User: The target is an HNH endonuclease from Pseudomonadaceae.

Target sequence: MSTSIVEFTDNGQDFLHWVVDAEGVVIDSRPFQADVWKGLKVTNLAKLKAGSVIEYRHHGRAGCISHLVRSVVPVVPTEVAVRVNGIAGYVTSSIRGKKVSCTHSDEYAVQQLAKKLFPDRSSTVERVPFKADGHIHSKWRITPEGA

Starting minibinder sequence: MNRRELKAFVKFIMHMMGQLYRYYKRMGMSDEEIKKELLEFVEELNNSVGLSEEDREFIDEIFEIIWNRLKAGGSVSKLPEVEEKFEEYWERKQ

Computed backbone of the complex, before any changes:
């Protein structure tokens, strides 16, 4: 059930991502799908990160195709803390290199973070029980569709 | 394919053709042999994504632009001519 979104980049621009299962097998891709990727397996998924390069063979020939990874985001419920900064407003913790600040509300900041973490699907956000302290204002759970 | 999908597919083709061209040149293949391999590769991709006949004709046109750039020793990571042709094509398609 645990899947991950492996987002690729070309020259700093988005062009493709794969959805892989827990074993690293490619099961979907966006924005388009191609049969050539079905059944490919990303080895060592647990260590895959921004800056990693995935290589695979073309046609069974010695030719290799490579993709540069921008991010790897597990499609799982994700907890996030929100702090209040007197200048920046509500600031989320950084998750997988992504964070949001806004002056509107803590909920809105978390909703925007959810869009950054899981850009191809809906998410729900919910406040979790937490007694505010001098550092953390609130804690939230982001639940992406399909988690 | 919608606009976003087709644009991404074109970008993917440019990326792939560039990588494969350089690899095959390093292996000592002639440009004639490389073009044949790239045509076969792109045709397999076209079939894999289920392109319409109209979109295939457009991809064929884009292929030649990319190929001529590669043959001339140029980079295909950004090709304004391809982007221009894509926008013209998409407007006509609508």
């Amino acid at each position: 059930m645990s899947t991950s979104i492996v987002e690729f980049t070309d020259n700093g621009q988005d062009f493709l991502h794969w959805v892989v299962d827990a074993e690293g097998v490619v099961i979907d891709s966006r924005p388009f799908q191609a049969d050539v990727w079905k059944g490919l397996k990303v080895t060592n998924l647990a260590k895959l990160k921004a800056g990693s390069v995935i290589e695979y063979r073309h046609h069974g020939r010695a030719g290799c195709i490579s993709h540069l990874v921008r991010s790897v985001v597990p499609v799982v419920p994700t907890e996030v803390a929100v702090r209040v900064n007197g200048i920046a407003g509500y600031v989320t913790s950084s998750i997988r290199g992504k964070k949001v600040s806004c002056t509107h509300s803590d909920e809105y900041a978390v909703q925007q973070l959810a869009k950054k973490l899981f850009p191809d699907r809906s998410s729900t956000v919910e406040r979790v029980p937490f007694k505010a302290d001098g550092h953390i204002h609130s804690k939230w759970r982001i639940t992406p569709e399909g988690a | 394919m919608n606009r976003r999908e087709l644009k991404a597919f074109v970008k993917f083709i440019m990326h792939m053709m560039g990588q494969l061209y350089r690899y095959y040149k390093r292996m000592g293949m002639s440009d004639e042999e490389i073009k044949k391999e790239l045509l076969e590769f792109v045709e397999e991709l076209n079939n894999s994504v289920g392109l319409s006949e109209e979109d295939r004709e457009f991809i064929d046109e884009i292929f030649e632009i990319i190929w001529n750039r590669l043959k001339a020793g140029g980079s295909v990571s950004k090709l304004p001519e391809v982007e221009e042709k894509f926008e013209e094509y998409w407007e006509r398609k609508q």

Model: None of these binders has been made or tested, so all structures and binding effects are predictions.

User: What does mutating the binder's Ser77 to His do?

Model: The predicted effect is neutral. In this binder loop, serine only grazes the target's Asn11, and histidine only grazes its Asp10 and Asn11. The starting sequence remains the best design so far.

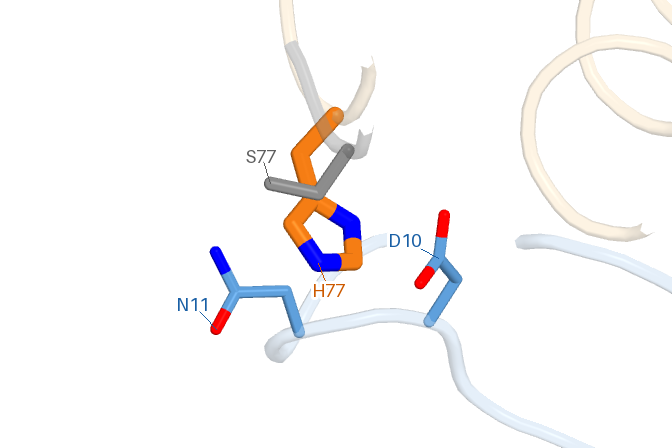
Ser77 to His, with the old side chain in gray, the new one in orange and target Asp10 and Asn11 in blue. The close-ups each come from a single predicted structure, whose polar contacts are dashed; the text counts only contacts that most of the models share.

User: What about Phe41 to Tyr with Glu44 to Asn, in the binder's second helix?

Model: Together they have a positive predicted effect, and both carry forward. Either ring at 41 rests against target His58 and Ile65, and either residue at 44 hydrogen-bonds to target His59. Binder Ser48 gains contact with target Val36, while binder Lys11 loses a hydrogen bond to the target's Asp14 backbone. This trial alone cannot credit either mutation.

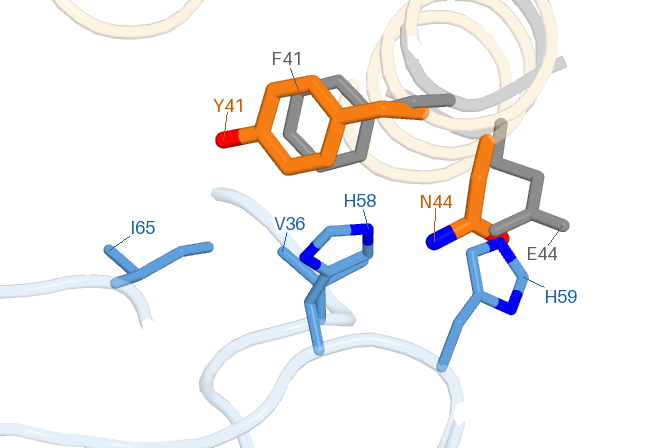
Phe41 to Tyr and Glu44 to Asn, with target Val36, His58, His59 and Ile65.

User: And changing only Tyr41 to Phe?

Model: The predicted effect is negative, so Tyr41 stays. Both rings touch target His58 and Ile65, and binder Lys11 even regains its hydrogen bond. The hydroxyl appears to matter, though the contacts do not show why.

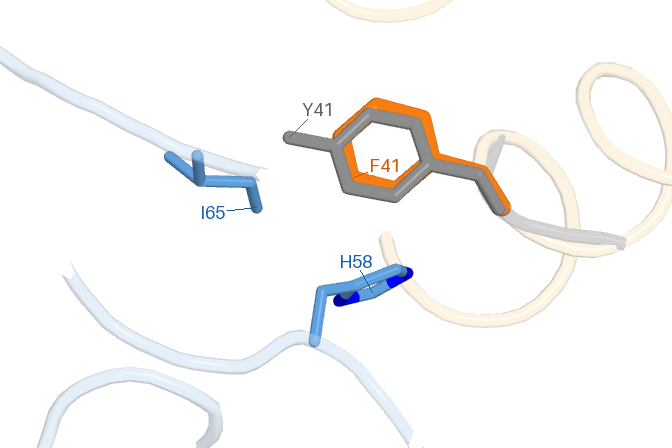
Tyr41 to Phe beside target His58 and Ile65.

User: How about Phe12 to Trp in the first helix, with Glu37 to Gln in the second?

Model: This pair has a strongly negative predicted effect and is dropped. Beforehand, Phe12 nestles among target Phe15, Phe32, Trp37 and His67, and Glu37 forms a salt bridge with target Arg61. The variant cannot be placed reliably on the target. Tryptophan may be too large for that aromatic pocket, but either mutation could be responsible.

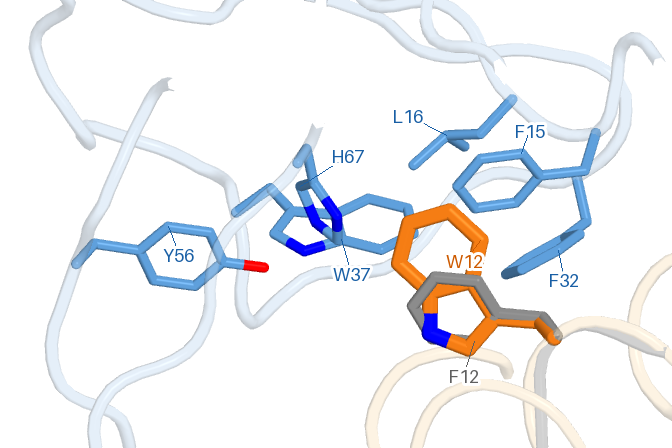
Phe12 to Trp, overlaid on the earlier pose, among target Phe15, Phe32, Trp37 and His67.

User: What happens with Glu5 to Asp, in the first helix?

Model: Its predicted effect is negative, and Glu5 stays. Glutamate only brushes target Pro31 and Phe32, whereas aspartate presses against Pro31 and forms a salt bridge with target Arg30. The binder shifts: its His15 gains hydrogen bonds, but its Arg4 approaches the likewise positive Arg30, and its Met1, Phe12 and Tyr23 lose contact with target Phe32, His67 and Gly63, respectively. Those costs plausibly outweigh the gains.

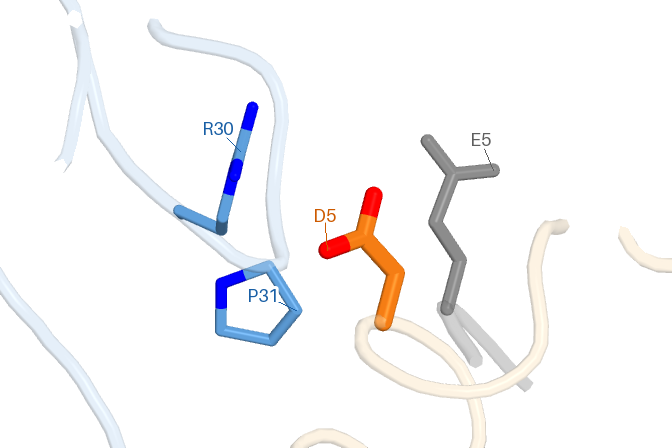
Glu5 to Asp near target Arg30 and Pro31.

User: And Ala8 to Leu with Phe12 to Asp, in the same helix?

Model: The predicted effect is strongly negative, so neither is kept. Ala8 originally touches target Pro31 and Phe12 fills the aromatic pocket, but the variant has no dependable placement. Burying a charge among aromatic rings is usually costly, which makes aspartate a likely cause, although leucine may contribute.

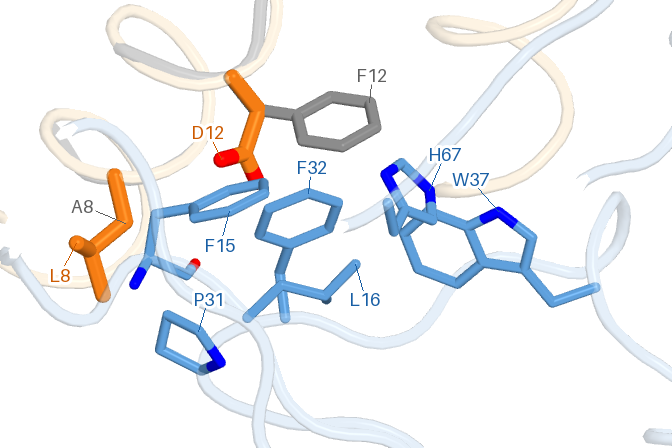
Ala8 to Leu and Phe12 to Asp, overlaid on the earlier pose, with target Phe15, Pro31, Phe32 and Trp37.

User: What about Phe12 to Trp with Ser48 to His?

Model: Again the predicted effect is strongly negative, and both are discarded. Ser48, in the binder's second helix, hydrogen-bonds to the backbone of target Asp35 and Val36, a close fit that may leave little room for histidine. The variant's position is too uncertain to read new contacts. Trp12 is suspect again, but is not isolated.

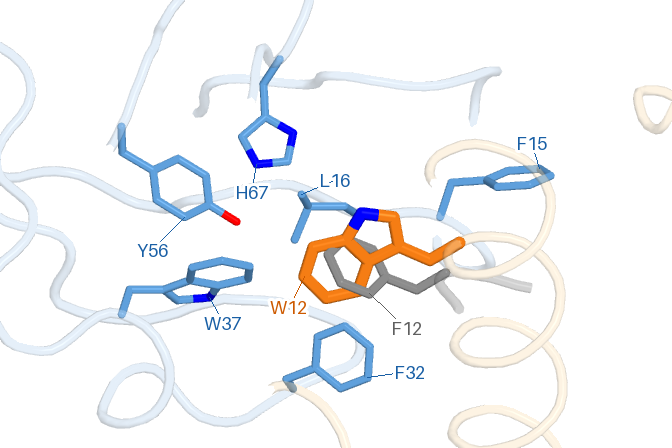
Phe12 to Trp amid target Phe15, Leu16, Phe32, Trp37, Tyr56 and His67.

User: How does Asn44 to Glu fare?

Model: The predicted effect is positive, making this the best design so far. Asparagine hydrogen-bonds to target His59; glutamate instead bonds to target His58 and forms a salt bridge with target Arg61. That charge pairing may help, though contacts also change elsewhere. With the starting residue restored at 44, the earlier pair's gain belongs to Tyr41.

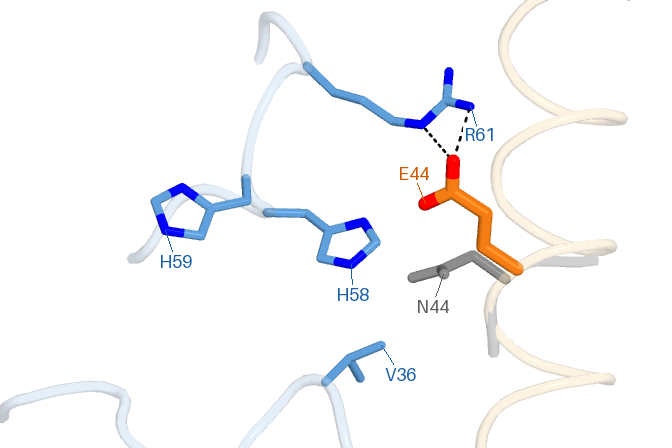
Asn44 to Glu with target Val36, His58, His59 and Arg61.

User: What does Glu40 to Gln do, one helical turn away?

Model: It is neutral in predicted effect, so Glu40 remains. A salt bridge with target Arg61 becomes a hydrogen bond, which may suffice with other binder glutamates nearby.

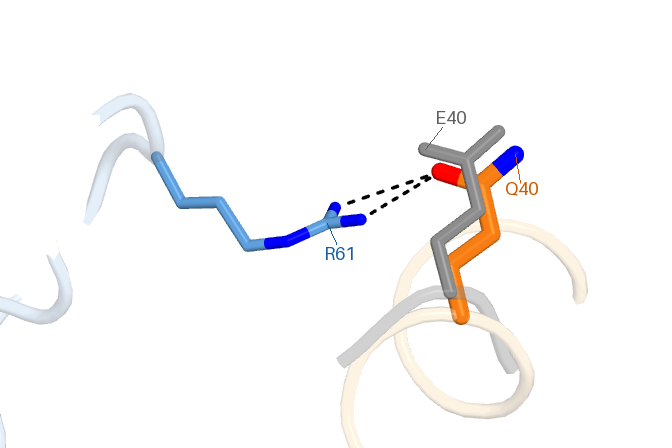
Glu40 to Gln beside target Arg61.

User: And Met14 to Ala with Tyr41 to Phe?

Model: The predicted effect is large and negative; neither carries forward. Position 14, in the first helix, makes no lasting contact with the target either way. Phe41 keeps tyrosine's contact with target His58 but loses Arg61, while binder Phe12 loses target Ile65 and His67. This agrees with the earlier preference for Tyr41, but the contribution of Ala14 is unknown.

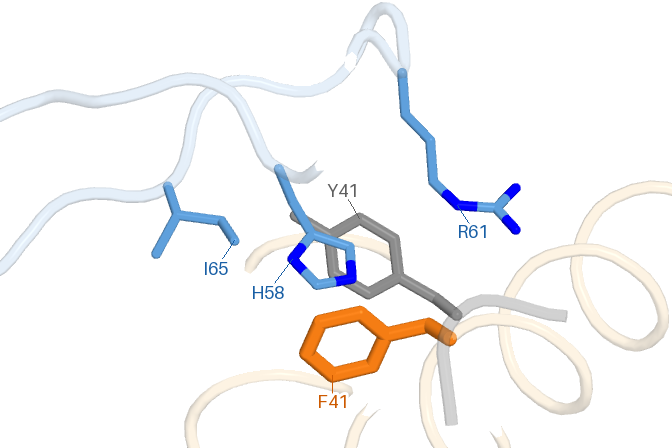
Tyr41 to Phe with target His58, Arg61 and Ile65.

User: What about Glu5 to Leu?

Model: A strongly negative predicted effect leaves Glu5 in place. Leucine leans on target Pro31, which glutamate hardly reaches, but binder Arg4 loses Pro31, and binder Met1 and Ala8 lose target Phe32. As with aspartate, closer contact here seems to come at the neighbors' expense.

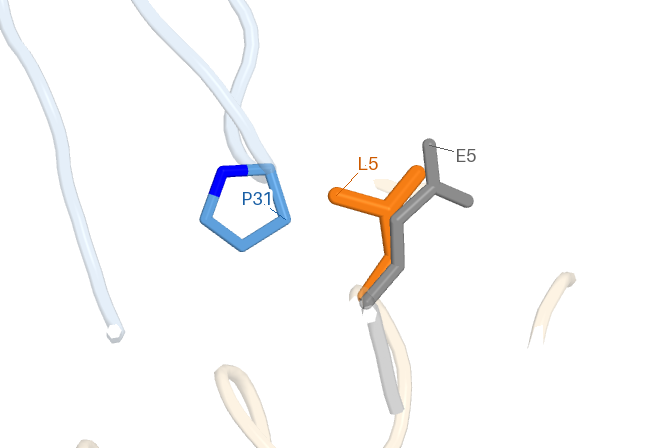
Glu5 to Leu beside target Pro31, with the old binder overlaid on the new pose.

User: And Glu37 to Gln alone?

Model: The predicted effect is neutral, and Glu37 is retained. Its salt bridge to target Arg61 gives way to a hydrogen bond. That tolerance points to Trp12 as the problem when the two were paired, although position 44 differs between the trials.

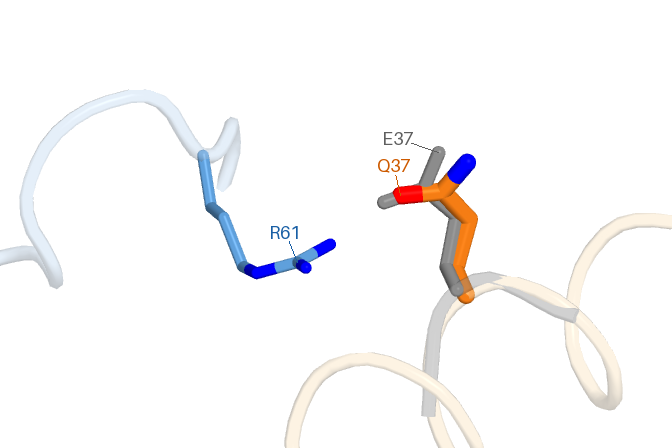
Glu37 to Gln next to target Arg61.

User: How does Ala8 to Trp turn out?

Model: The predicted effect is negative, so alanine stays. Tryptophan keeps alanine's contacts with target Pro31 and Phe32 and also reaches Asp14 and Phe15, while binder Lys11 loses target Asp10. The contacts offer no clear explanation; the large ring may fit awkwardly.

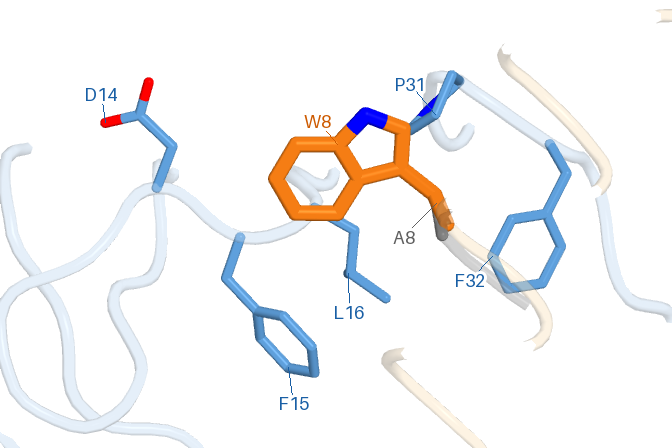
Ala8 to Trp among target Asp14, Phe15, Leu16, Pro31 and Phe32.

User: What about Phe9 to Leu with Phe12 to Leu?

Model: Their combined predicted effect is neutral, and both phenylalanines remain in the first helix. Leu9 still touches target Phe32. Leu12 keeps target Phe15, Phe32 and Trp37 but loses Ile65 and His67, while binder Tyr41 and Ser48 gain hydrogen bonds to the target's backbone. Smaller hydrophobic side chains thus seem acceptable, at least together.

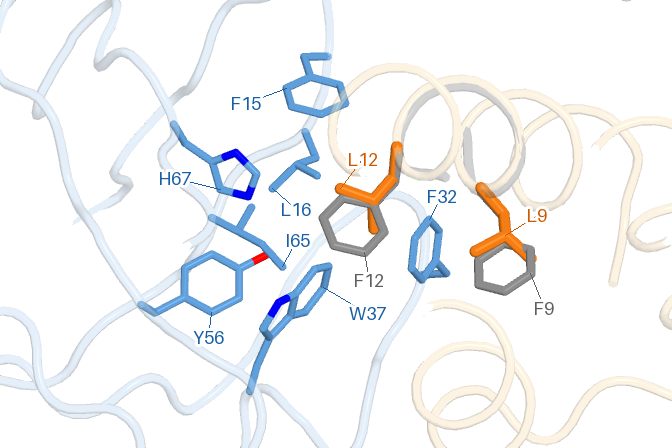
Phe9 to Leu and Phe12 to Leu, with target Phe15, Phe32, Trp37, Ile65 and His67.

User: And Leu45 to Tyr, in the second helix?

Model: This mutation has a positive predicted effect and joins the best design so far. Leucine merely skims target Val36. Tyrosine lies against target Val36, Trp37, His58 and Ile65, and hydrogen-bonds to Trp37 and His58. It probably suits this partly polar recess because the ring fills space while the hydroxyl finds partners. Binder Phe12 also gains contact with target Leu16, and binder His15 a hydrogen bond to target Asp10.

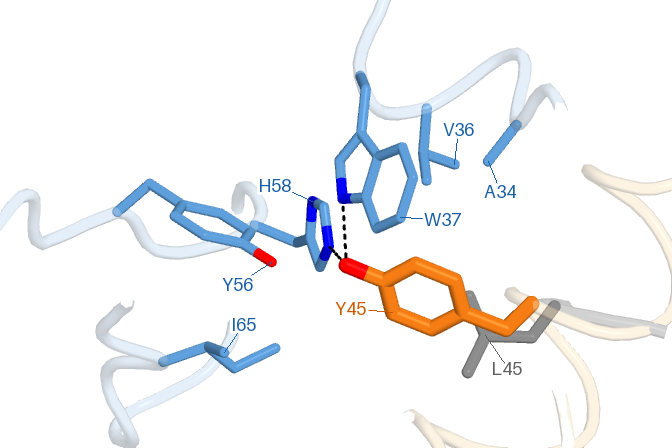
Leu45 to Tyr with target Val36, Trp37, His58 and Ile65.

User: What does Lys11 to Gln do, in the first helix?

Model: The predicted effect is neutral, so Lys11 stays. Lysine scarcely meets target Asp14 and Phe15, whereas glutamine hydrogen-bonds to the Asp14 backbone and rests on Phe15. The new bond may simply replace one with water.

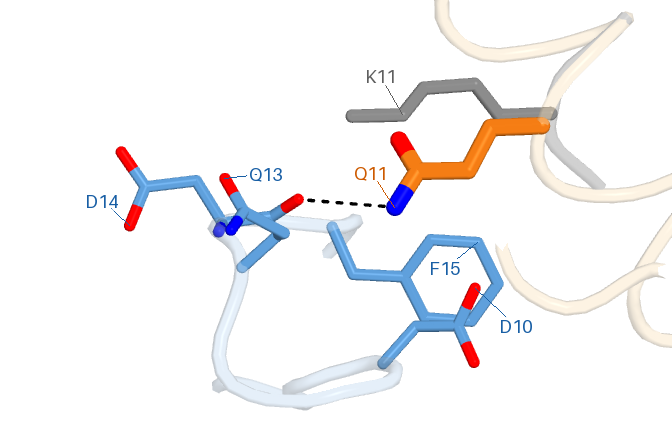
Lys11 to Gln near target Asp10, Gln13, Asp14 and Phe15.

User: Which design is best overall?

Model: It is the one carrying Phe41 to Tyr and Leu45 to Tyr. Relative to the start, the predicted effect is strongly positive, and the interface is modelled with confidence.

Final sequence: MNRRELKAFVKFIMHMMGQLYRYYKRMGMSDEEIKKELLEYVEEYNNSVGLSEEDREFIDEIFEIIWNRLKAGGSVSKLPEVEEKFEEYWERKQ

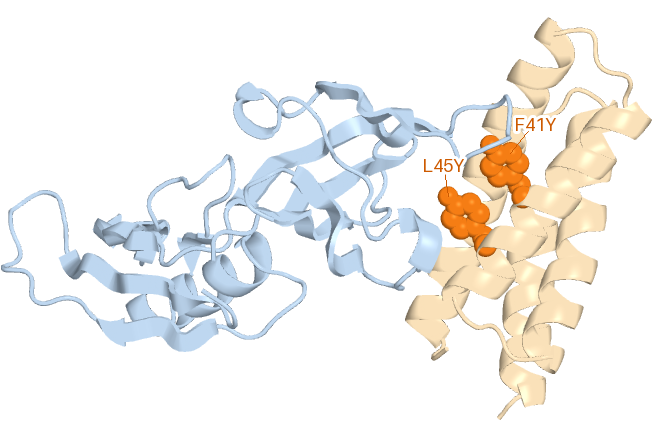
The final complex, with the target in pale blue, the binder in pale orange and its changed side chains, Tyr41 and Tyr45, as orange spheres.

User: What does this target want from a binder?

Model: On the binder's first helix, the predictions favor hydrophobic side chains at 9 and 12, against the target's aromatic patch of Phe15, Phe32 and Trp37. Phenylalanines fit, and a pair of leucines does about as well. Binder Gln19 hydrogen-bonds to target Ser66, though no trial varies it.

On the second helix, they favor tyrosines at 41 and 45, beside target His58 and Ile65, and glutamate over asparagine at 44, near target Arg61. Binder Glu37 and Glu40 also pair with that arginine, but each tolerates glutamine. The binder's small Ser48 bonds to the target's backbone.

The predictions disfavor aspartate or leucine at binder position 5, tryptophan at 8, and removing the hydroxyl at 41. Tryptophan or aspartate at 12 and histidine at 48 also look best avoided, though that evidence comes only from paired mutations.